Binder design against a Mycobacteriaceae polyketide cyclase / dehydrase and lipid transport protein

Target sequence, possibly a single domain of the protein: MASIETSRIIDASQKNVWDVVADPRKFEQWNTLHTRWEGEPPRELALGSQVTEVVSIMKIPNTVTFTAVAFEPPNQVSLAGKGTGGMNVALTFSVAPDGDSKSIATITVDVAGALLFGPMGKRVEKTLVAELVASLDNIAAML

Starting binder: MRRRLTGSVRLTNGTRVTYRQEADSDEEIRRARVSMRANLLAFNDDGRLDPGSYRESFEPLAQ

Predicted starting complex, target first:
């Protein structure tokens, strides 16, 4: 089990940050791992929502079906994902207020499964760290 | 004994990156530490790492 958490202060209200990170239609604007949704994503997530995303790691596409297992707007949403090859991934987007005009945005990725072993797993971890940092920078630039 | 390895850095723009991994053996922890440190310190290669911000810790879990 490995977990990567990235967080930063964003110069926008909790609501404004939440409206970006929790909207599946906006993923393509900030999420550097995102390639496409399979099917039409919902306008809004809700507990039990299921979405299928093609993500790209080191230019290798992976199809992951996520289920929203926690949904507490405007604070947090957790997506439990199952990919091909027995990979389990969890994504958590959290937004906390930092006063009236700023927020702390956090993206946490939890990964478990056979793909974490050996040299390939180390490269996946390195890529995830870099992509999560870049994604947070993108979110900040949108706001 | 199951243990949690934690490592973190700050970047020059204020971003904090935290890596956590659980393992059951000294060998697993040793390998995880090497990988974690390399990944986190790689931000230094292009000047994005806040100097001296690297932290690591180990803690036991199930007791």
């Amino acid at each position: 089990m490995a977990s990567i958490e990235t967080s930063r202060i964003i110069d926008a209200s909790q609501k404004n940050v939440w409206d970006v990170v929790a909207d599946p239609r906006k993923f393509e604007q900030w999420n550097t791992l995102h390639t496409r949704w399979e099917g039409e994503p919902p306008r809004e997530l809700a507990l039990g929502s299921q979405v299928t995303e093609v993500v790209s790691i080191m230019k290798i596409p992976n199809t992951v079906t996520f289920t929203a297992v926690a949904f507490e707007p405007p604070n947090q949403v957790s997506l439990a994902g199952k990919g091909t090859g027995g990979m389990n991934v969890a994504l958590t987007f959290s937004v906390a207020p930092d006063g009236d005009s700023k927020s702390i945005a956090t993206i946490t990725v939890d990964v478990a499964g056979a793909l974490l072993f050996g040299p390939m797993g180390k490269r996946v971890e390195k890529t995830l760290v870099a992509e999560l940092v870049a994604s947070l920078d993108n979110i900040a630039a949108m706001l | 004994m199951r243990r949690r390895l934690t490592g973190s850095v700050r970047l020059t723009n204020g971003t904090r990156v935290t890596y956590r991994q659980e393992a059951d053996s000294d060998e697993e922890i040793r390998r995880a530490r090497v990988s974690m440190r390399a990944n986190l310190l790689a931000f230094n290669d292009d000047g994005r790492l806040d100097p001296g911000s690297y932290r690591e810790s180990f803690e036991p879990l199930a007791q």

Every structure and outcome described here was a model's prediction of the interface, and none was measured in a laboratory.

1. If Thr15Asp were made in the starting binder, binding would probably be severely compromised. Thr15, in the binder's second strand, had only grazed the target's Ser7, Arg8 and Asp137. With aspartate there, the model found no pose it could trust, so there were no new contacts to read. Repulsion from Asp137 may have contributed, as may aspartate's poor fit to strand geometry. The starting design remained the running best.

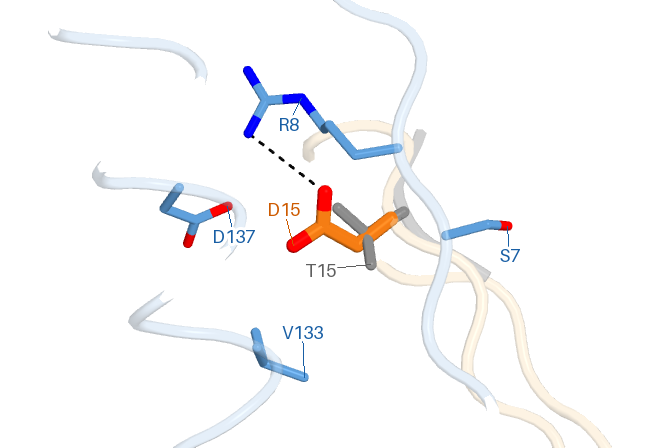
Thr15Asp beside target Ser7, Arg8, Val133 and Asp137, with the old side chain gray, the new one orange and target residues blue. In every panel, a dashed line is a polar contact in that particular model; the text counts only contacts that most of the models share.

2. Predicted affinity after Asn39Ile stood above that of the running best. Asn39, on the binder's first helix, had rested against target Lys126. Isoleucine kept that contact and reached Glu125 and Val129 on the same target helix, while binder Gln21 gained a hydrogen bond to target Lys122. Lysine and glutamate have nonpolar stems beneath their charged tips, and these, together with the valine, probably suited a compact hydrocarbon better than an amide. Ile39 was carried forward.

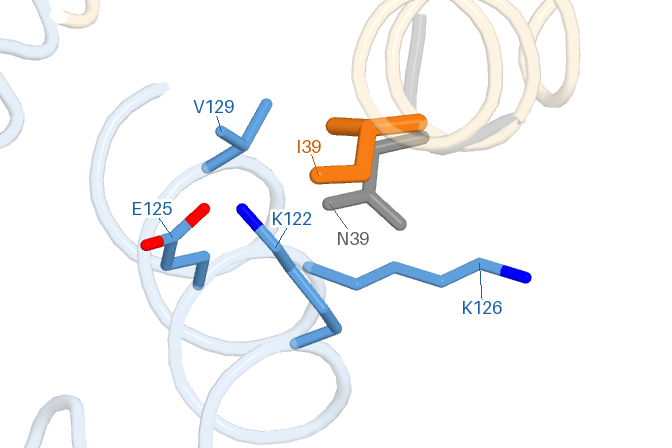
Asn39Ile with target Lys122, Glu125, Lys126 and Val129.

3. When Gly7Ala, Thr18Ile and Gln21Phe were introduced together, modelled binding improved. Position 7, in the binder's first strand, had no lasting contact with the target as either residue. In the second strand, Ile18 preserved the threonine's backbone hydrogen bond to target Glu5 and added packing against that residue. Phe21 gave up the glutamine's hydrogen bond to target Lys122 and lay against Ala2 and the loop residue Phe117. The added nonpolar contact was a plausible source of the gain, but no replacement could be credited individually. This candidate became the running best.

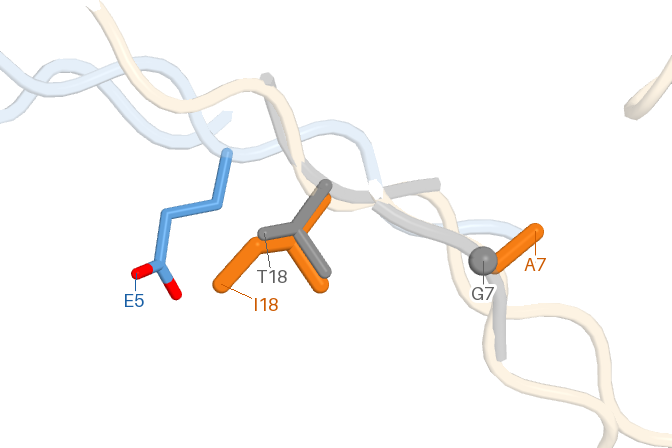
Thr18Ile and Gly7Ala, shown with target Glu5.

4. Were Arg31Glu made, binding would probably be unaffected. Neither side chain at this position on the binder's first helix held a steady contact with the target, which likely explained why reversing the charge mattered so little. Binder Phe21 lost its packing on target Phe117, without an evident cost. The replacement was not kept.

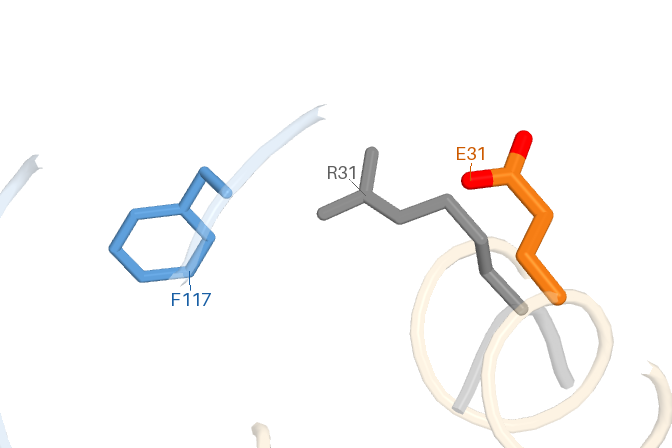
Arg31Glu with target Phe117.

5. Computed affinity after Tyr19Leu exceeded that of the running best. Tyr19, in the binder's second strand, had packed against target Ile4 and Glu125 and formed a hydrogen bond to the glutamate. Leucine stayed on Ile4 but exchanged Glu125 for Phe117. Binder Met36 and Ile39 also came to rest on Phe117, and binder Thr15 settled against target Arg8. The smaller side chain seemed to let a hydrophobic cluster close around the target's phenylalanine, which may have more than repaid the lost hydrogen bond. Leu19 joined the running best.

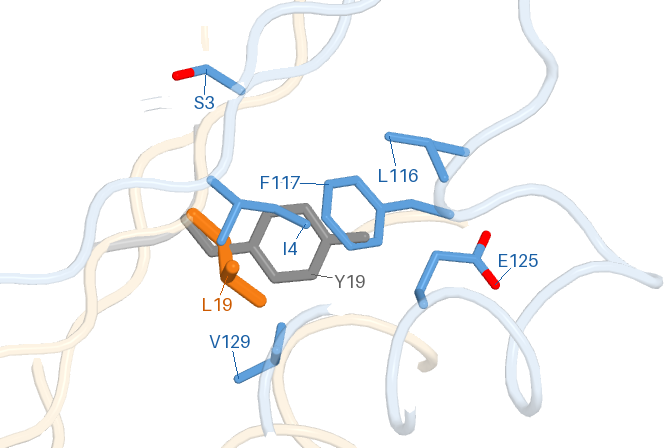
Tyr19Leu among target Ser3, Ile4, Leu116, Phe117, Glu125 and Val129.

6. With Ala42Gly introduced into the running best, predicted binding was essentially unchanged. The alanine, on the binder's first helix, had just brushed target Lys126, and glycine made no steady contact. The methyl group apparently contributed little, and glycine's usual cost to a helix did not show in the outcome. Ala42 was retained.

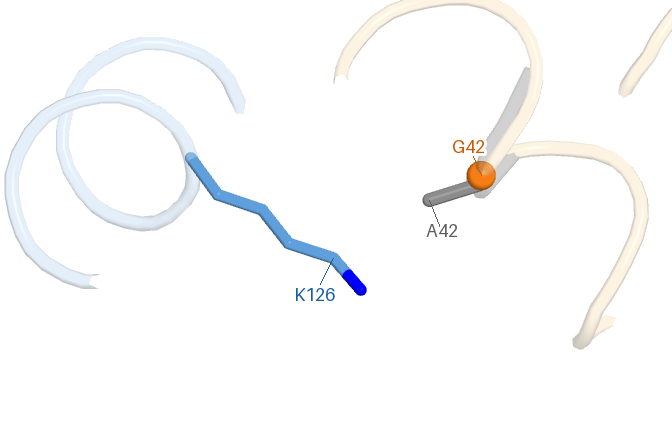
Ala42Gly with target Lys126.

7. If Arg16Val were made, binding would be expected to stay much the same. Position 16, in the binder's second strand, was hydrogen bonded to target Ser7 backbone to backbone, and valine maintained that pairing. Such a bond needs no particular side chain, and valine is comfortable in strands. Binder Ser35 picked up a contact with target Lys122, to no clear benefit. The running best kept its arginine.

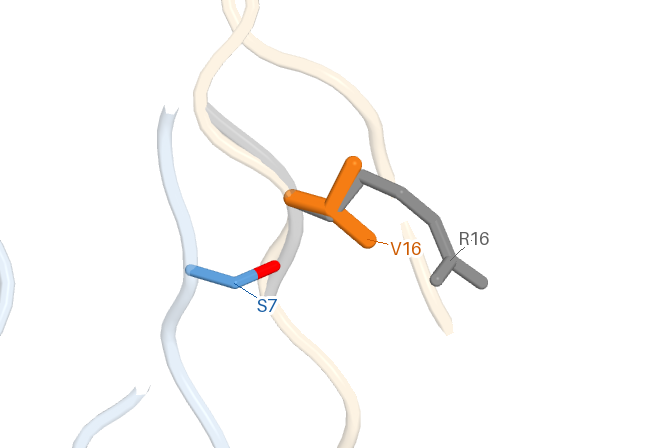
Arg16Val with target Ser7.

8. Affinity after Asp50Val was predicted to be level with that of the running best. Position 50 lay in a binder loop and had no steady target contact before or after, so the new hydrophobic group presumably had nothing on the target to cover. Binder Thr15 slipped off target Arg8, with little apparent consequence. The candidate was set aside.

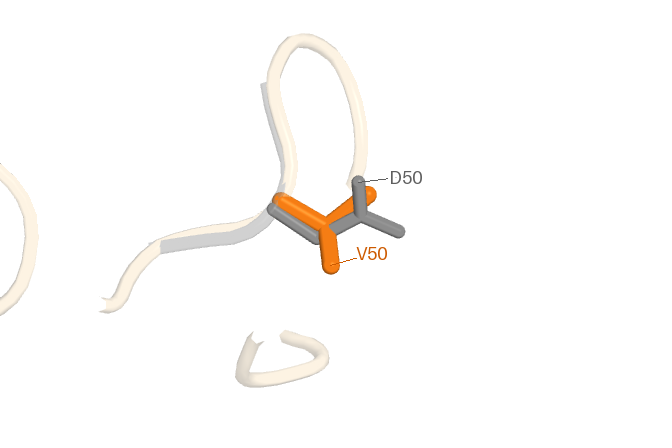
Asp50Val, with no target residue near enough to be drawn.

9. When Arg31Glu was introduced again, now into the design carrying Leu19, computed binding hardly moved. In this background Arg31 skimmed target Phe117 and Pro119. The glutamate packed on Phe117, as did binder Glu28, and binder Ser35 met target Lys122. Meanwhile binder Leu19, Met36 and Ile39 all lost Phe117. The phenylalanine appeared to have changed partners, with gains and losses roughly cancelling. The running best was unchanged.

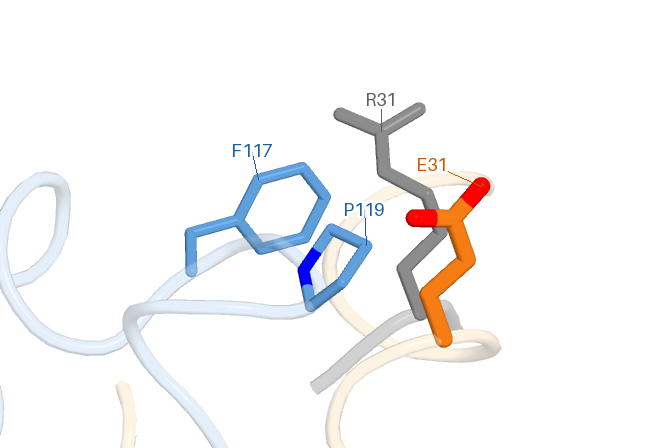
Arg31Glu with target Phe117 and Pro119.

10. If Arg16Leu, Arg20Gly and Ile39Leu were made together, binding would probably be badly compromised. In the binder's second strand, Leu16 and Gly20 kept the backbone hydrogen bonds to target Ser7 and Ser3, respectively, but Arg20's salt bridge to target Glu5 was gone. On the helix, Leu39 still touched target Glu125, Lys126 and Val129 but no longer Phe117. Binder Leu19 also lost Phe117, and binder Phe43 lost target Val133. The missing salt bridge, a flexible glycine in the strand and the looser packing were all possible causes that this candidate could not separate. It was discarded.

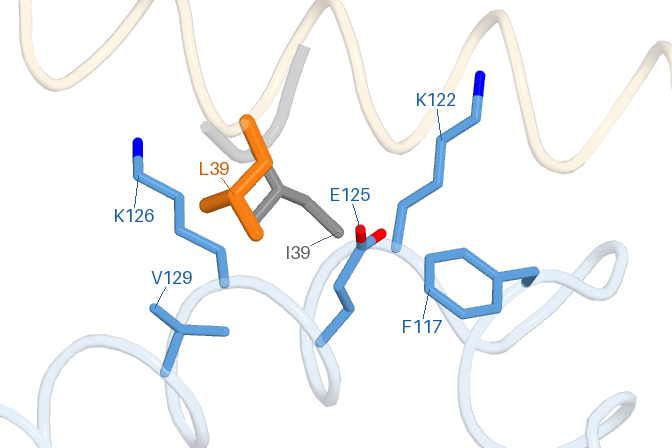
Ile39Leu with target Phe117, Lys122, Glu125, Lys126 and Val129.

11. Modelled affinity after Thr12Val about matched that of the running best. Residue 12 sat in the loop between the binder's first and second strands and made no persistent target contact in either form. Exchanging a hydroxyl for a methyl preserved the side chain's shape and seemingly gave the target nothing to respond to. Thr12 stayed.

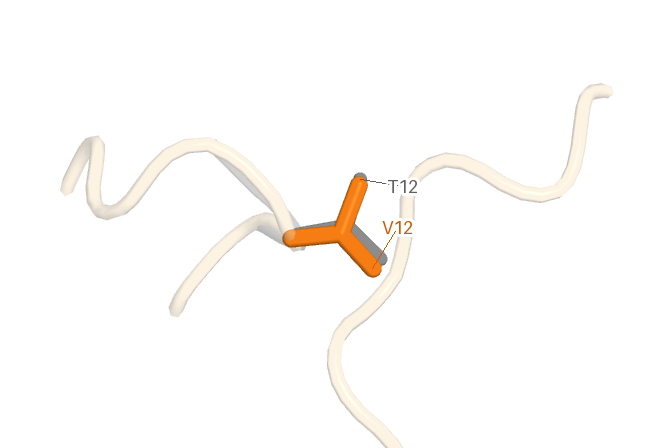
Thr12Val, which has no target residue close enough to show.

12. When Arg31Val was introduced into the running best, predicted binding was left about where it had been. Where the arginine on the binder's helix had lightly touched target Phe117 and Pro119, valine packed against Gly118 and Pro119. Arginine, glutamate and valine had thus fared alike, suggesting a position at the rim of the interface where extra contact earned little. Valine was not adopted.

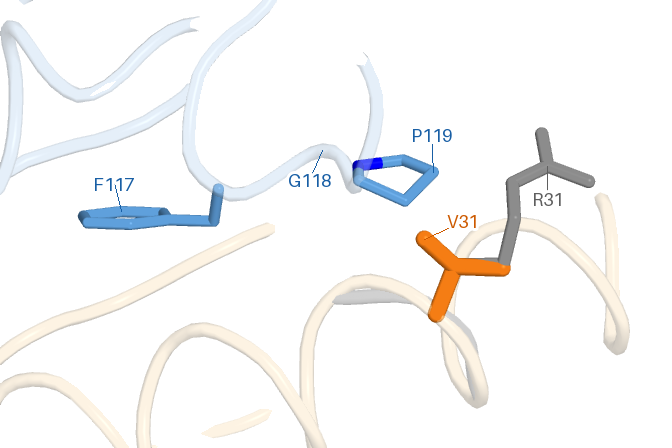
Arg31Val beside target Phe117, Gly118 and Pro119.

13. Were Asn13Glu made, binding would probably be neither helped nor harmed. Asn13, in the loop leading into the binder's second strand, had formed a hydrogen bond to target Asp137. Glutamate engaged target Arg8 instead, through a salt bridge, packing and a backbone hydrogen bond, and binder Gly14 paired with the backbone of target Ile9. In exchange, binder Thr15 lost Arg8 and binder Val17 lost target Thr6. The loop seemed to have traded one polar arrangement for another of similar worth, and the running best kept Asn13.

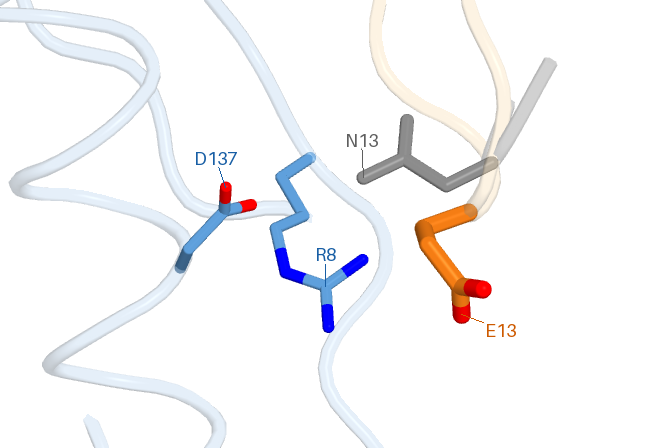
Asn13Glu with target Arg8 and Asp137.

14. Predicted affinity after Ile39Trp fell below that of the running best. From the binder's helix, isoleucine had bridged target Phe117, Glu125, Lys126 and Val129, whereas tryptophan held only Glu125. Binder Leu19 lost Phe117, although binder Ala32 gained it. The broad, rigid indole probably could not settle into the space that isoleucine had filled, so a larger side chain ended up with fewer partners. The replacement was rejected.

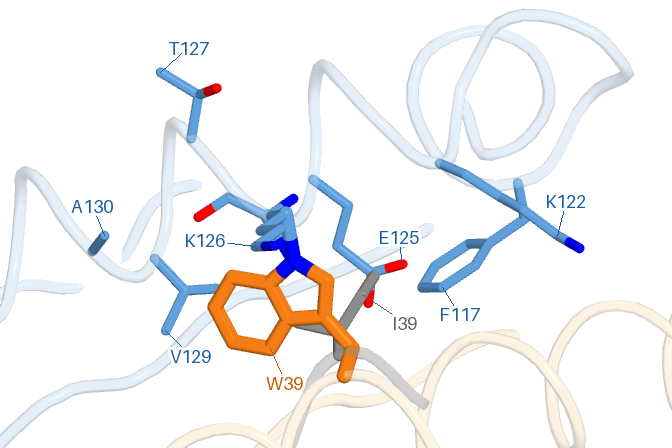
Ile39Trp with target Phe117, Lys122, Glu125, Lys126, Thr127, Val129 and Ala130.

15. When Ile39Leu was introduced on its own, modelled binding was greatly weakened. Of the isoleucine's target partners, leucine retained only Val129. Binder Leu19 and Met36 came off target Phe117, binder Val17 moved from target Thr6 to Val129, and binder Phe21 picked up target Ala2 and Leu116. Leucine matches isoleucine in size and is similarly hydrophobic, but branches one carbon farther from the backbone, so shape was the likely difference. This replacement could by itself have accounted for the loss in candidate 10, leaving the effect of Arg20Gly unresolved. Ile39 remained in place.

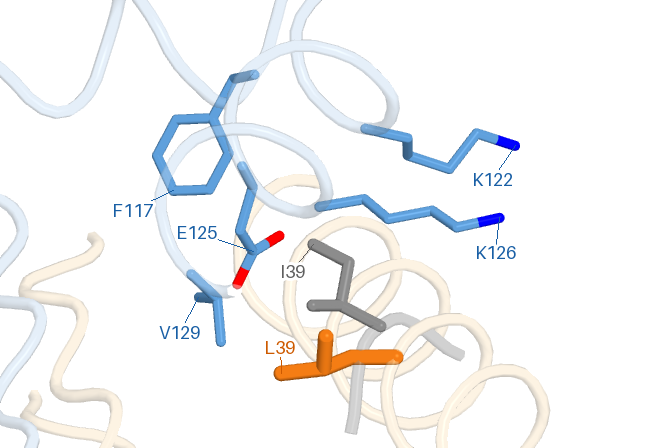
Ile39Leu as a lone replacement, with target Phe117, Lys122, Glu125, Lys126 and Val129.

16. If Arg20Asn, Ser35Val and Arg48Phe were made together, binding would probably be compromised. Asn20 kept the binder strand's backbone pairing with target Ser3 and added a further hydrogen bond to it, but the salt bridge to target Glu5 disappeared. On the binder's helix, Val35 held the serine's contact with target Phe117 and also reached Lys122. In a binder loop, Phe48 lost the arginine's glancing contact with target Val133. The salt bridge was the most conspicuous loss, although the blame could not be assigned to any one replacement. None was carried forward.

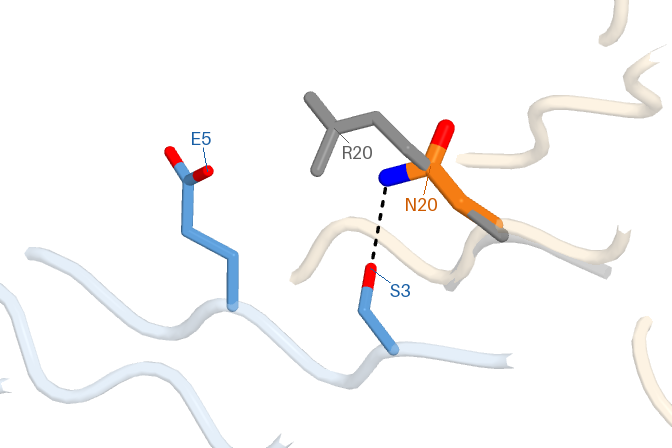
Arg20Asn with target Ser3 and Glu5.

17. Computed affinity after Leu11Met, Arg20Phe and Glu22Asn stood far below that of the running best. Met11, in the binder's first strand, packed on target Val133 as leucine had. In the second strand, Phe20 kept the backbone bond to target Ser3 and lay against that residue, but could not replace the salt bridge to Glu5. Asn22 lost the glutamate's backbone pairing with target Met1. Binder Leu19 and Phe21 also left target Phe117, and binder Thr15 left Arg8. Fraying at the end of the paired strands may have loosened the neighboring packing, but the replacements were not tested separately. The candidate was dropped.

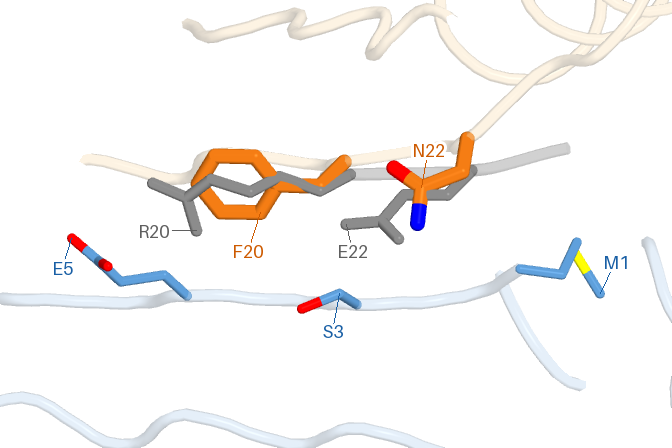
Arg20Phe and Glu22Asn with target Met1, Ser3 and Glu5.

The best design overall was candidate 5, which carried Gly7Ala, Thr18Ile, Tyr19Leu, Gln21Phe and Asn39Ile. It was predicted to bind far better than the starting design, and its interface was modelled with confidence.

Final binder: MRRRLTASVRLTNGTRVILRFEADSDEEIRRARVSMRAILLAFNDDGRLDPGSYRESFEPLAQ

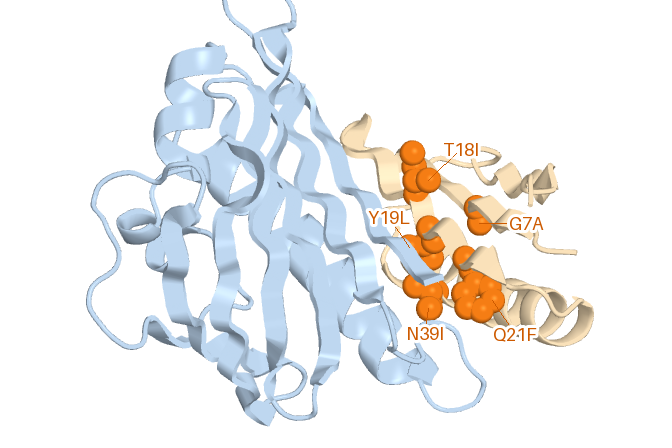
The whole final complex, with the target pale blue, the binder pale orange and the side chains that differ from the start as orange spheres.

The predictions favored a binder that paired a strand with the target's first strand. Binder positions 16, 18, 20 and 22 made the backbone hydrogen bonds to target Ser7, Glu5, Ser3 and Met1, respectively. Position 16 accepted valine as readily as arginine. Arginine looked the safest choice at 20, where it reached target Glu5. Every candidate lacking it was predicted to bind less well, though each carried other replacements too.

Beside that pairing, the predictions favored closely fitted nonpolar side chains. Binder Leu19, Phe21, Met36 and Ile39 gathered around target Phe117, while binder Leu11 and Phe43 covered target Val133, with Phe43 also on Val129. The clearest preferences were for leucine over tyrosine at 19 and for isoleucine at 39, where asparagine, tryptophan and even leucine were all modelled as poorer.

The changes to avoid, by these predictions, were aspartate at binder position 15 and a bulkier or differently branched side chain at 39, with some caution about disturbing Arg20 and Glu22. Binder position 13 accommodated either asparagine facing target Asp137 or glutamate facing Arg8, and the replacements tried at 12, 31, 42 and 50 offered no predicted advantage.